# Fitting a Minibinder to a DinB-like Protein

Our target is a DinB-like domain-containing protein, possibly just one domain of it. The site spans helices and neighboring loops, mixing hydrophobic and acidic side chains.

Target sequence: MTIATETRPSPLTSYFLFQYDLAHEMVLQLAEDFDDETARVAPAPHKPLVWFLGHLTCATDYFSTLHQGTESLVTEEFSLFFAGNDNQDWSLSPSLDEMVATYKLVHARMRDFVETLTDADLDRESPLEPVGDDRLKNLGQALSIIQMHDAYHCGQIGTLRVALGKHVPF

Starting binder, 72 residues: MTEKEKREKRLERAMKELLEVIEEYKDKKTLTTKEVAKAFKKILKENGVNIYKFGNPLSKIWQKFLEIKKEE

Here is the predicted structure of the unmutated complex.
């Protein structure tokens, strides 16, 4: 009976979760030896660590509100502060501990959501506005973008570390 | 009018309303930071402005409010 068949975990979901968790863990590893002061500074043209954490947090939170219909996990102040990519008064950002905790929180919610997805779910239409191309149409493609986004910025944190004289462990 | 011009016009209206919130705050100081942020987000939603598409001007006007509050 095809209508009443079992729900199966997607192999694509498994690959996404592996890559997404890996990128998340790499970002956290690169952040481990920053403190509240060094997290707020960067030599030009780099962004500071607090910006990366805030930007990645906002992206994941926004994805979840669009696709799950859940309330935002970040405050209105947080989203307004991290909405752009221009230089800011980084002394006004939340503490590094809060930034890391919030980054972990949005990851955990996204992870729980993805674990429930089947192959059929990945074909669902995504309300994520196009990145300039109408071919980006479904949830699976949207998930690919959000994972790629974390990995992209993880690389930029690596270059920030070099500029700050820090060791790059990978 | 192009779609880009329509989006920019919506942003322009929203920015004017956000500045009015800041001016009211300066005059009366009856709102907390959280309440101003909620007013900002409400204005953006009502004008159909996606904060991440226009992040730089929106974070800049938020910074303007924070500077005023810091002077207190």
């Amino acid at each position: 009976m095809t209508i009443a068949t079992e729900t199966r975990p997607s192999p694509l979901t498994s690959y996404f979760l592996f890559q997404y968790d890996l990128a998340h863990e790499m970002v956290l590893q690169l952040a481990e030896d920053f403190d509240d002061e060094t997290a707020r500074v960067a030599p030009a043209p780099h962004k500071p660590l607090v910006w990366f954490l805030g930007h990645l947090t906002c992206a994941t939170d926004y994805f979840s509100t669009l696709h799950q219909g859940t309330e935002s996990l970040v405050t209105e102040e947080f989203s307004l502060f991290f909405a752009g990519n221009d230089n800011q008064d980084w002394s006004l950002s939340p503490s590094l501990d809060e930034m890391v905790a919030t980054y972990k929180l949005v990851h955990a919610r996204m992870r729980d959501f993805v674990e429930t997805l089947t192959d059929a779910d990945l074909d669902r239409e995504s309300p994520l506005e196009p990145v300039g191309d109408d071919r980006l149409k479904n949830l699976g493609q949207a998930l690919s973008i959000i994972q790629m986004h974390d990995a992209y910025h993880c690389g930029q944190i690596g270059t920030l570390r070099v500029a700050l004289g820090k060791h790059v462990p990978f | 009018m192009t779609e880009k011009e329509k989006r920019e016009k919506r942003l322009e209206r929203a920015m004017k309303e956000l500045l009015e919130v800041i001016e009211e705050y300066k005059d009366k100081k009856t709102l907390t930071t959280k309440e101003v942020a909620k007013a900002f987000k409400k204005i953006l939603k009502e004008n159909g402005v996606n904060i991440y598409k226009f992040g730089n001007p929106l974070s800049k006007i938020w910074q303007k409010f924070l500077e005023i509050k810091k002077e207190e």

All structures and effects on binding here are computed rather than measured, so they may be mistaken. Each trial mutates the binder and is compared with the reference, our best design so far. Only improvements are carried forward.

## 1. I51S and Q63V

We begin with I51S and Q63V, together predicted to be very harmful. In the binder's loop, Ile51 rests against target Ser79, whereas serine hydrogen-bonds to Glu76. Binder position 63, in helix 3, remains peripheral. Binder Lys41 also loses target Ser79 and Leu80, suggesting that the new bond cannot offset a wider loosening.

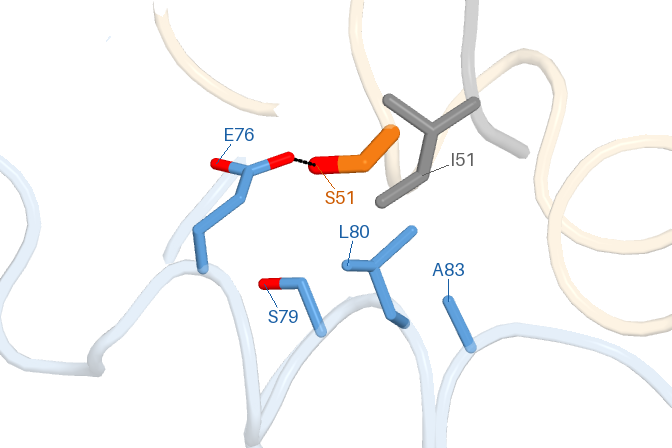
I51S near target Glu76, Ser79 and Leu80, with the old side chain gray, the new one orange and target residues blue. Throughout, dashed lines are the polar contacts of just the one model drawn; the discussion ignores those that don't recur across predictions.

## 2. E3K and W62Y

Pairing E3K with W62Y is computed to be strongly unfavorable. Binder position 3, in helix 1, makes no lasting contact either way. In helix 3, Trp62 covers target Glu77, Leu80 and Phe81; here the smaller tyrosine misses Phe81, which may contribute.

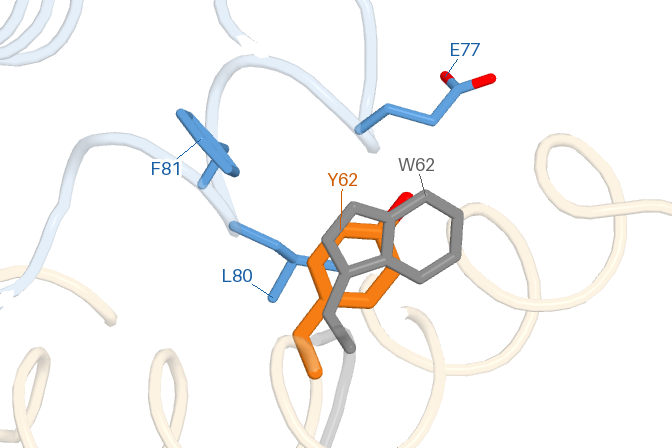
W62Y beside target Glu77, Leu80 and Phe81.

## 3. Y52I and W62Y

Now Y52I accompanies W62Y, and the pair is predicted to be severely damaging. The binder's loop residue Tyr52 had lain against target Cys58, Tyr62 and Ala83. Branched isoleucine may replace a flat ring poorly, but the variant cannot be placed reliably.

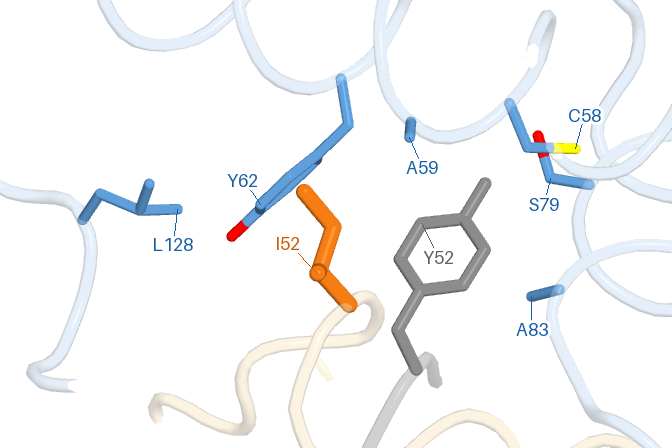
Y52I near target Cys58, Tyr62 and Ala83.

## 4. Y52H and W62Y

Next Y52H accompanies W62Y, and the pair is predicted to be helpful. Binder His52 keeps only target Tyr62, while the binder's own Tyr62 reaches Glu77, Leu80 and Phe81. Binder Arg7 gains a salt bridge to target Asp133, and binder Ile51 shifts onto Leu80.

Only position 52 differs from trial 3, so histidine suits this background better than isoleucine, perhaps because it preserves a ring. Both mutations enter the reference.

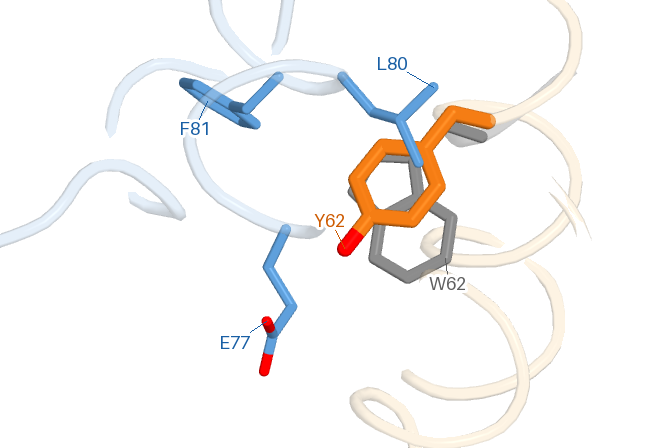
W62Y with target Glu77, Leu80 and Phe81.

## 5. L44W and I51E

Together, L44W and I51E are computed to be highly unfavorable. Binder Leu44, in helix 2, had grazed target Leu80, while binder Ile51 covered Leu80 and Ala83. No dependable complex emerges; added bulk or charge may disturb this hydrophobic patch.

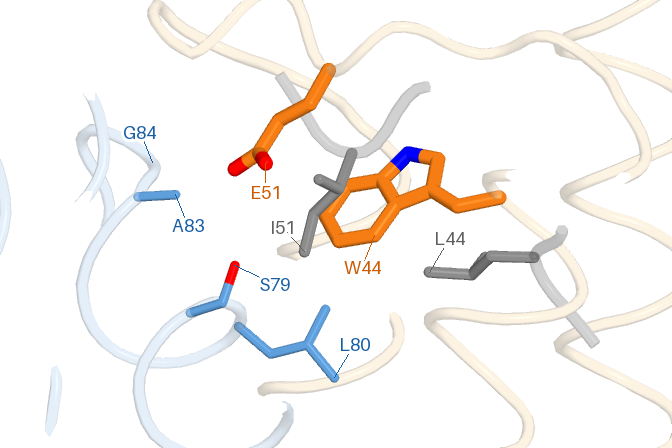
I51E and L44W around target Leu80 and Ala83.

## 6. F40L and N50D

What about F40L with N50D? They are predicted to be very harmful. Binder position 40, in helix 2, still meets target Leu80, and loop position 50 still skims target Tyr62. The contacts leave this result unexplained.

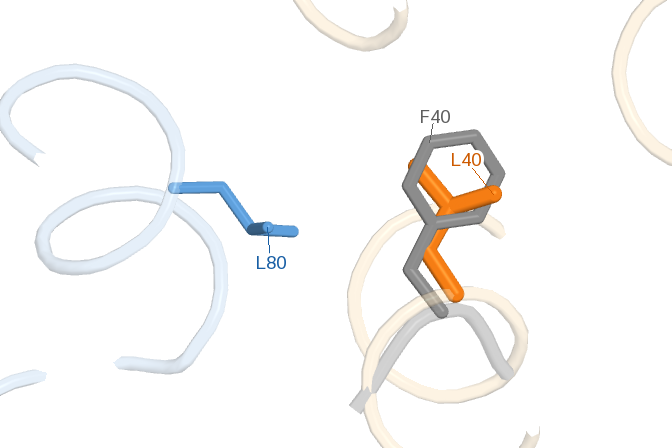
F40L beside target Leu80.

## 7. L58I and S59N

In helix 3, L58I and S59N are predicted to be advantageous. Binder Ser59 had only brushed the target; asparagine hydrogen-bonds to the backbone of Leu80 and Phe81 and sits against Ala83. Its longer amide plausibly spans a gap that serine cannot.

Binder Ile58 now lightly touches Leu80, and binder Gln63 gains a bond to the target's Asn87 backbone. We cannot separate the two mutations' contributions, and both join the reference.

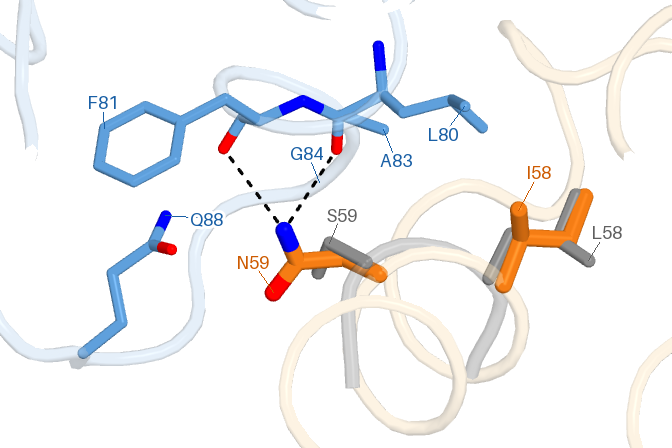
S59N and L58I near target Leu80, Phe81 and Ala83.

## 8. K53H and Q63G

K53H plus Q63G is computed to be strongly unfavorable. The binder's loop loses the hydrogen bond from Lys53 to the target's Gly132 backbone. Glycine gives up the bond to target Asn87 and most contact with Gln88, and may also loosen helix 3.

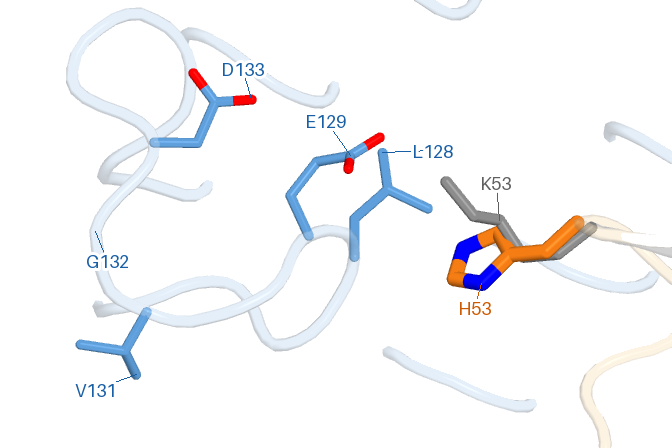
K53H near target Glu129, Gly132 and Asp133.

## 9. K38H and N59K

Combining K38H with N59K is predicted to be highly damaging. In helix 2, binder His38 adds hydrogen bonds to its existing neighbor, target Glu76. Binder Lys59 bonds to the backbone of Ala83 instead of Leu80 and Phe81, and binder Lys41 loses its bond to Ser79. Where bonds form may matter more than simply making new ones.

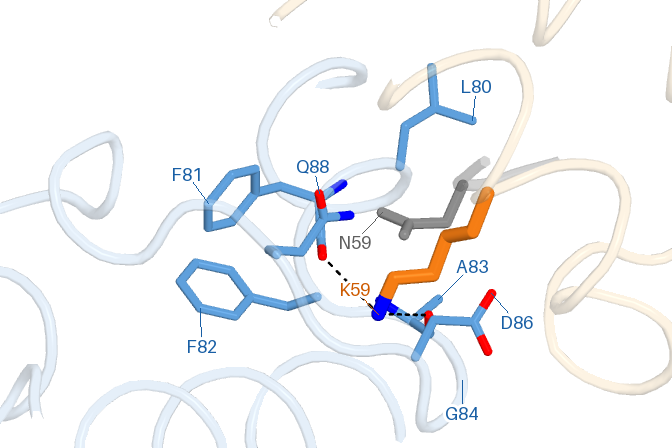
N59K among target Leu80, Phe81, Ala83 and Gln88.

## 10. K34L and A37T

In helix 2, K34L and A37T are predicted to be very harmful. Binder Lys34 had leaned on target Glu77, and Ala37 on both Glu76 and Glu77. The new arrangement is uncertain, but lost positive charge or crowding could be responsible.

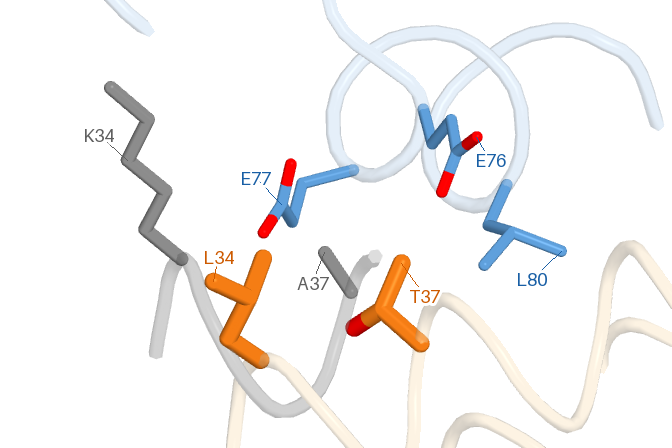
A37T and K34L beside target Glu76 and Glu77.

## 11. A37W and F40W

Take A37W with F40W: this pair is computed to be strongly unfavorable. Binder Ala37 and Phe40 had fitted against the target's glutamate pair and Leu80, respectively. Two tryptophans may need too much room, though we have no trustworthy structure to check.

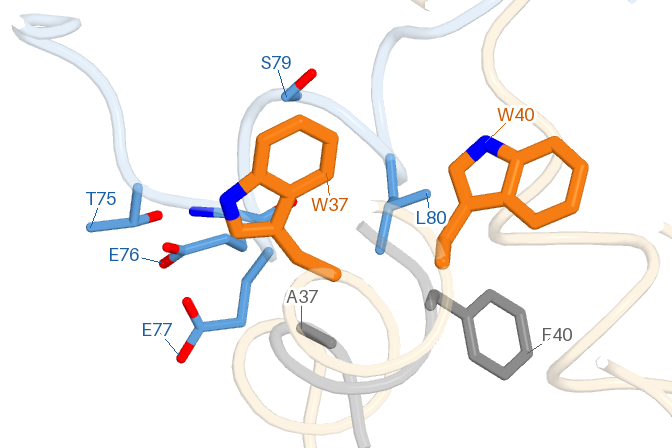
A37W and F40W laid onto the earlier design's pose, near target Glu76, Glu77 and Leu80.

## 12. G55A and Q63L

G55A and Q63L, both in helix 3, are predicted to be severely damaging. Binder Gly55 had skimmed target Ala83 and Gly84, where a methyl group might intrude. Leucine cannot reproduce glutamine's hydrogen bond to target Asn87. The variant's own contacts remain unresolved.

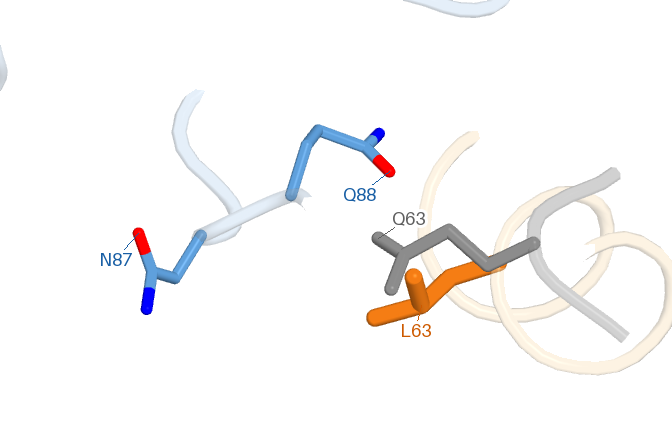
Q63L beside target Asn87 and Gln88.

## 13. R7Y and K53Q

We turn to R7Y and K53Q, computed to be highly unfavorable. Binder Arg7 had paired with target Asp133, and binder Lys53 with the Gly132 backbone. No clear placement emerges, but removing both positive charges could weaken attraction to this acidic loop.

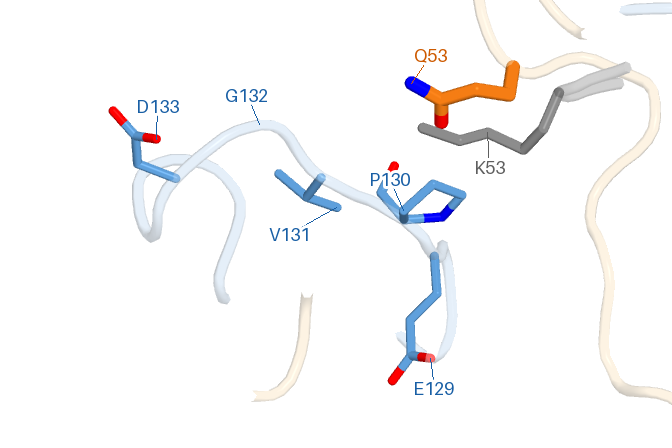
K53Q near target Glu129, Gly132 and Asp133.

## 14. L44F and L66Q

L44F with L66Q is predicted to be very harmful. Binder Leu44 had just reached target Leu80, while Leu66, in helix 3, nestled against target Phe81 and Leu92. Polar glutamine may suit that surface poorly, or phenylalanine may crowd; the model is too uncertain to say.

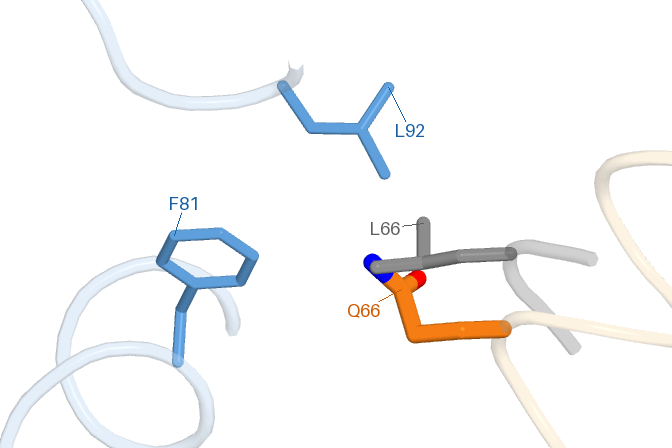
L66Q beside target Phe81 and Leu92.

## 15. K34D and K60E

Two charge reversals, K34D and K60E, are computed to be strongly unfavorable. Binder Asp34 makes a backbone hydrogen bond to target Glu77, but puts negative charge beside Glu76 and Glu77, so repulsion is plausible. In helix 3, position 60 loses its faint contact with target Asp86, and binder Asn56 lets go of that residue too.

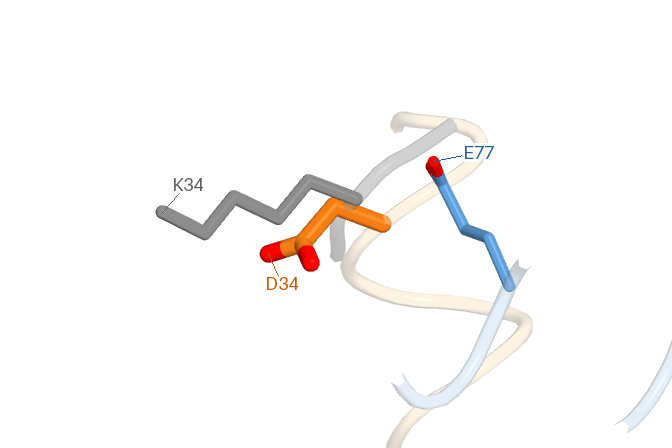
K34D beside target Glu77.

## 16. I51R and K53P

Within the loop, I51R and K53P are predicted to be highly damaging. Arginine brings charge where isoleucine met target Leu80 and Ala83, while proline cannot donate lysine's hydrogen bond to target Gly132. Either could matter, though the binder's placement is unreliable.

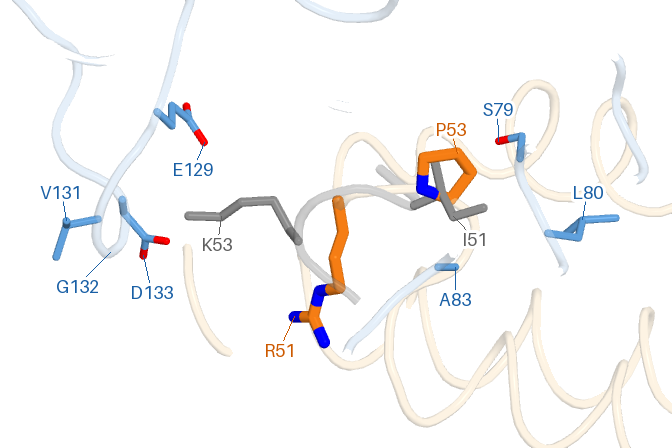
I51R and K53P laid onto the earlier design's pose, near target Leu80, Ala83 and Gly132.

## 17. Y62F and L66V

Consider Y62F with L66V, a pair predicted to be severely damaging. Binder Tyr62 had covered target Leu80 and Phe81, and binder Leu66 had covered Phe81 and Leu92. Without a convincing complex, we can only suspect the missing hydroxyl, valine's shorter reach or its weaker preference for helices.

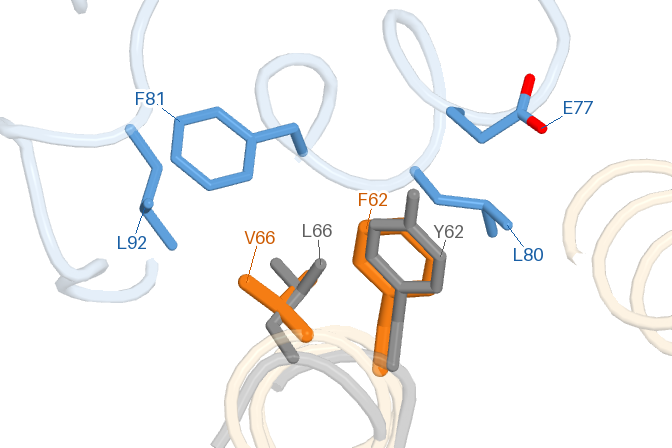
Y62F and L66V near target Leu80, Phe81 and Leu92.

## What this target wants

The best design comes from trial 7 and carries Y52H, L58I, S59N and W62Y. Together they are computed to be far more favorable than the start, with a confidently modelled interface.

Final sequence: MTEKEKREKRLERAMKELLEVIEEYKDKKTLTTKEVAKAFKKILKENGVNIHKFGNPINKIYQKFLEIKKEE

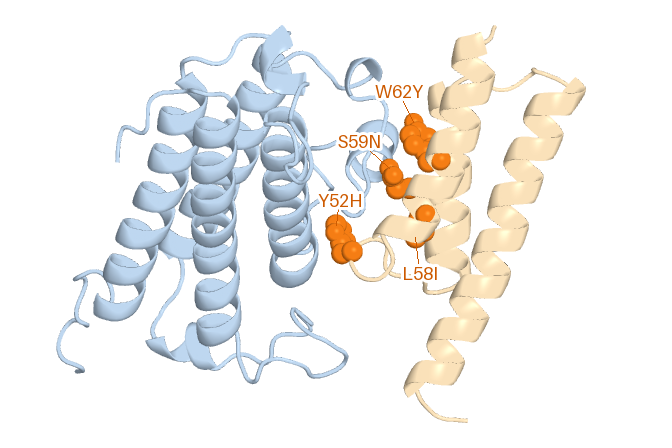
The whole final complex, with the target pale blue, the binder pale orange and side chains that differ from the start as orange spheres.

The predictions favor hydrophobic cover for target Leu80, Phe81 and Leu92, supplied by binder Phe40, Ile51, Tyr62 and Leu66, with binder His52 against the target's Tyr62. Around this patch, they favor side chains that hydrogen-bond to the target's backbone: binder Lys53, Asn56, Asn59 and Gln63. Positive residues complement the acidic rim, with binder Arg7 at target Asp133, Lys70 at Asp89, and the helix 2 lysines near Glu76 and Glu77.

Because mutations came in pairs, individual warnings are tentative. Still, the predictions argue against enlarging binder positions 37, 44 and 55, putting charge at 51 or acid at 34, removing the backbone-binding side chains, and making position 66 shorter or polar.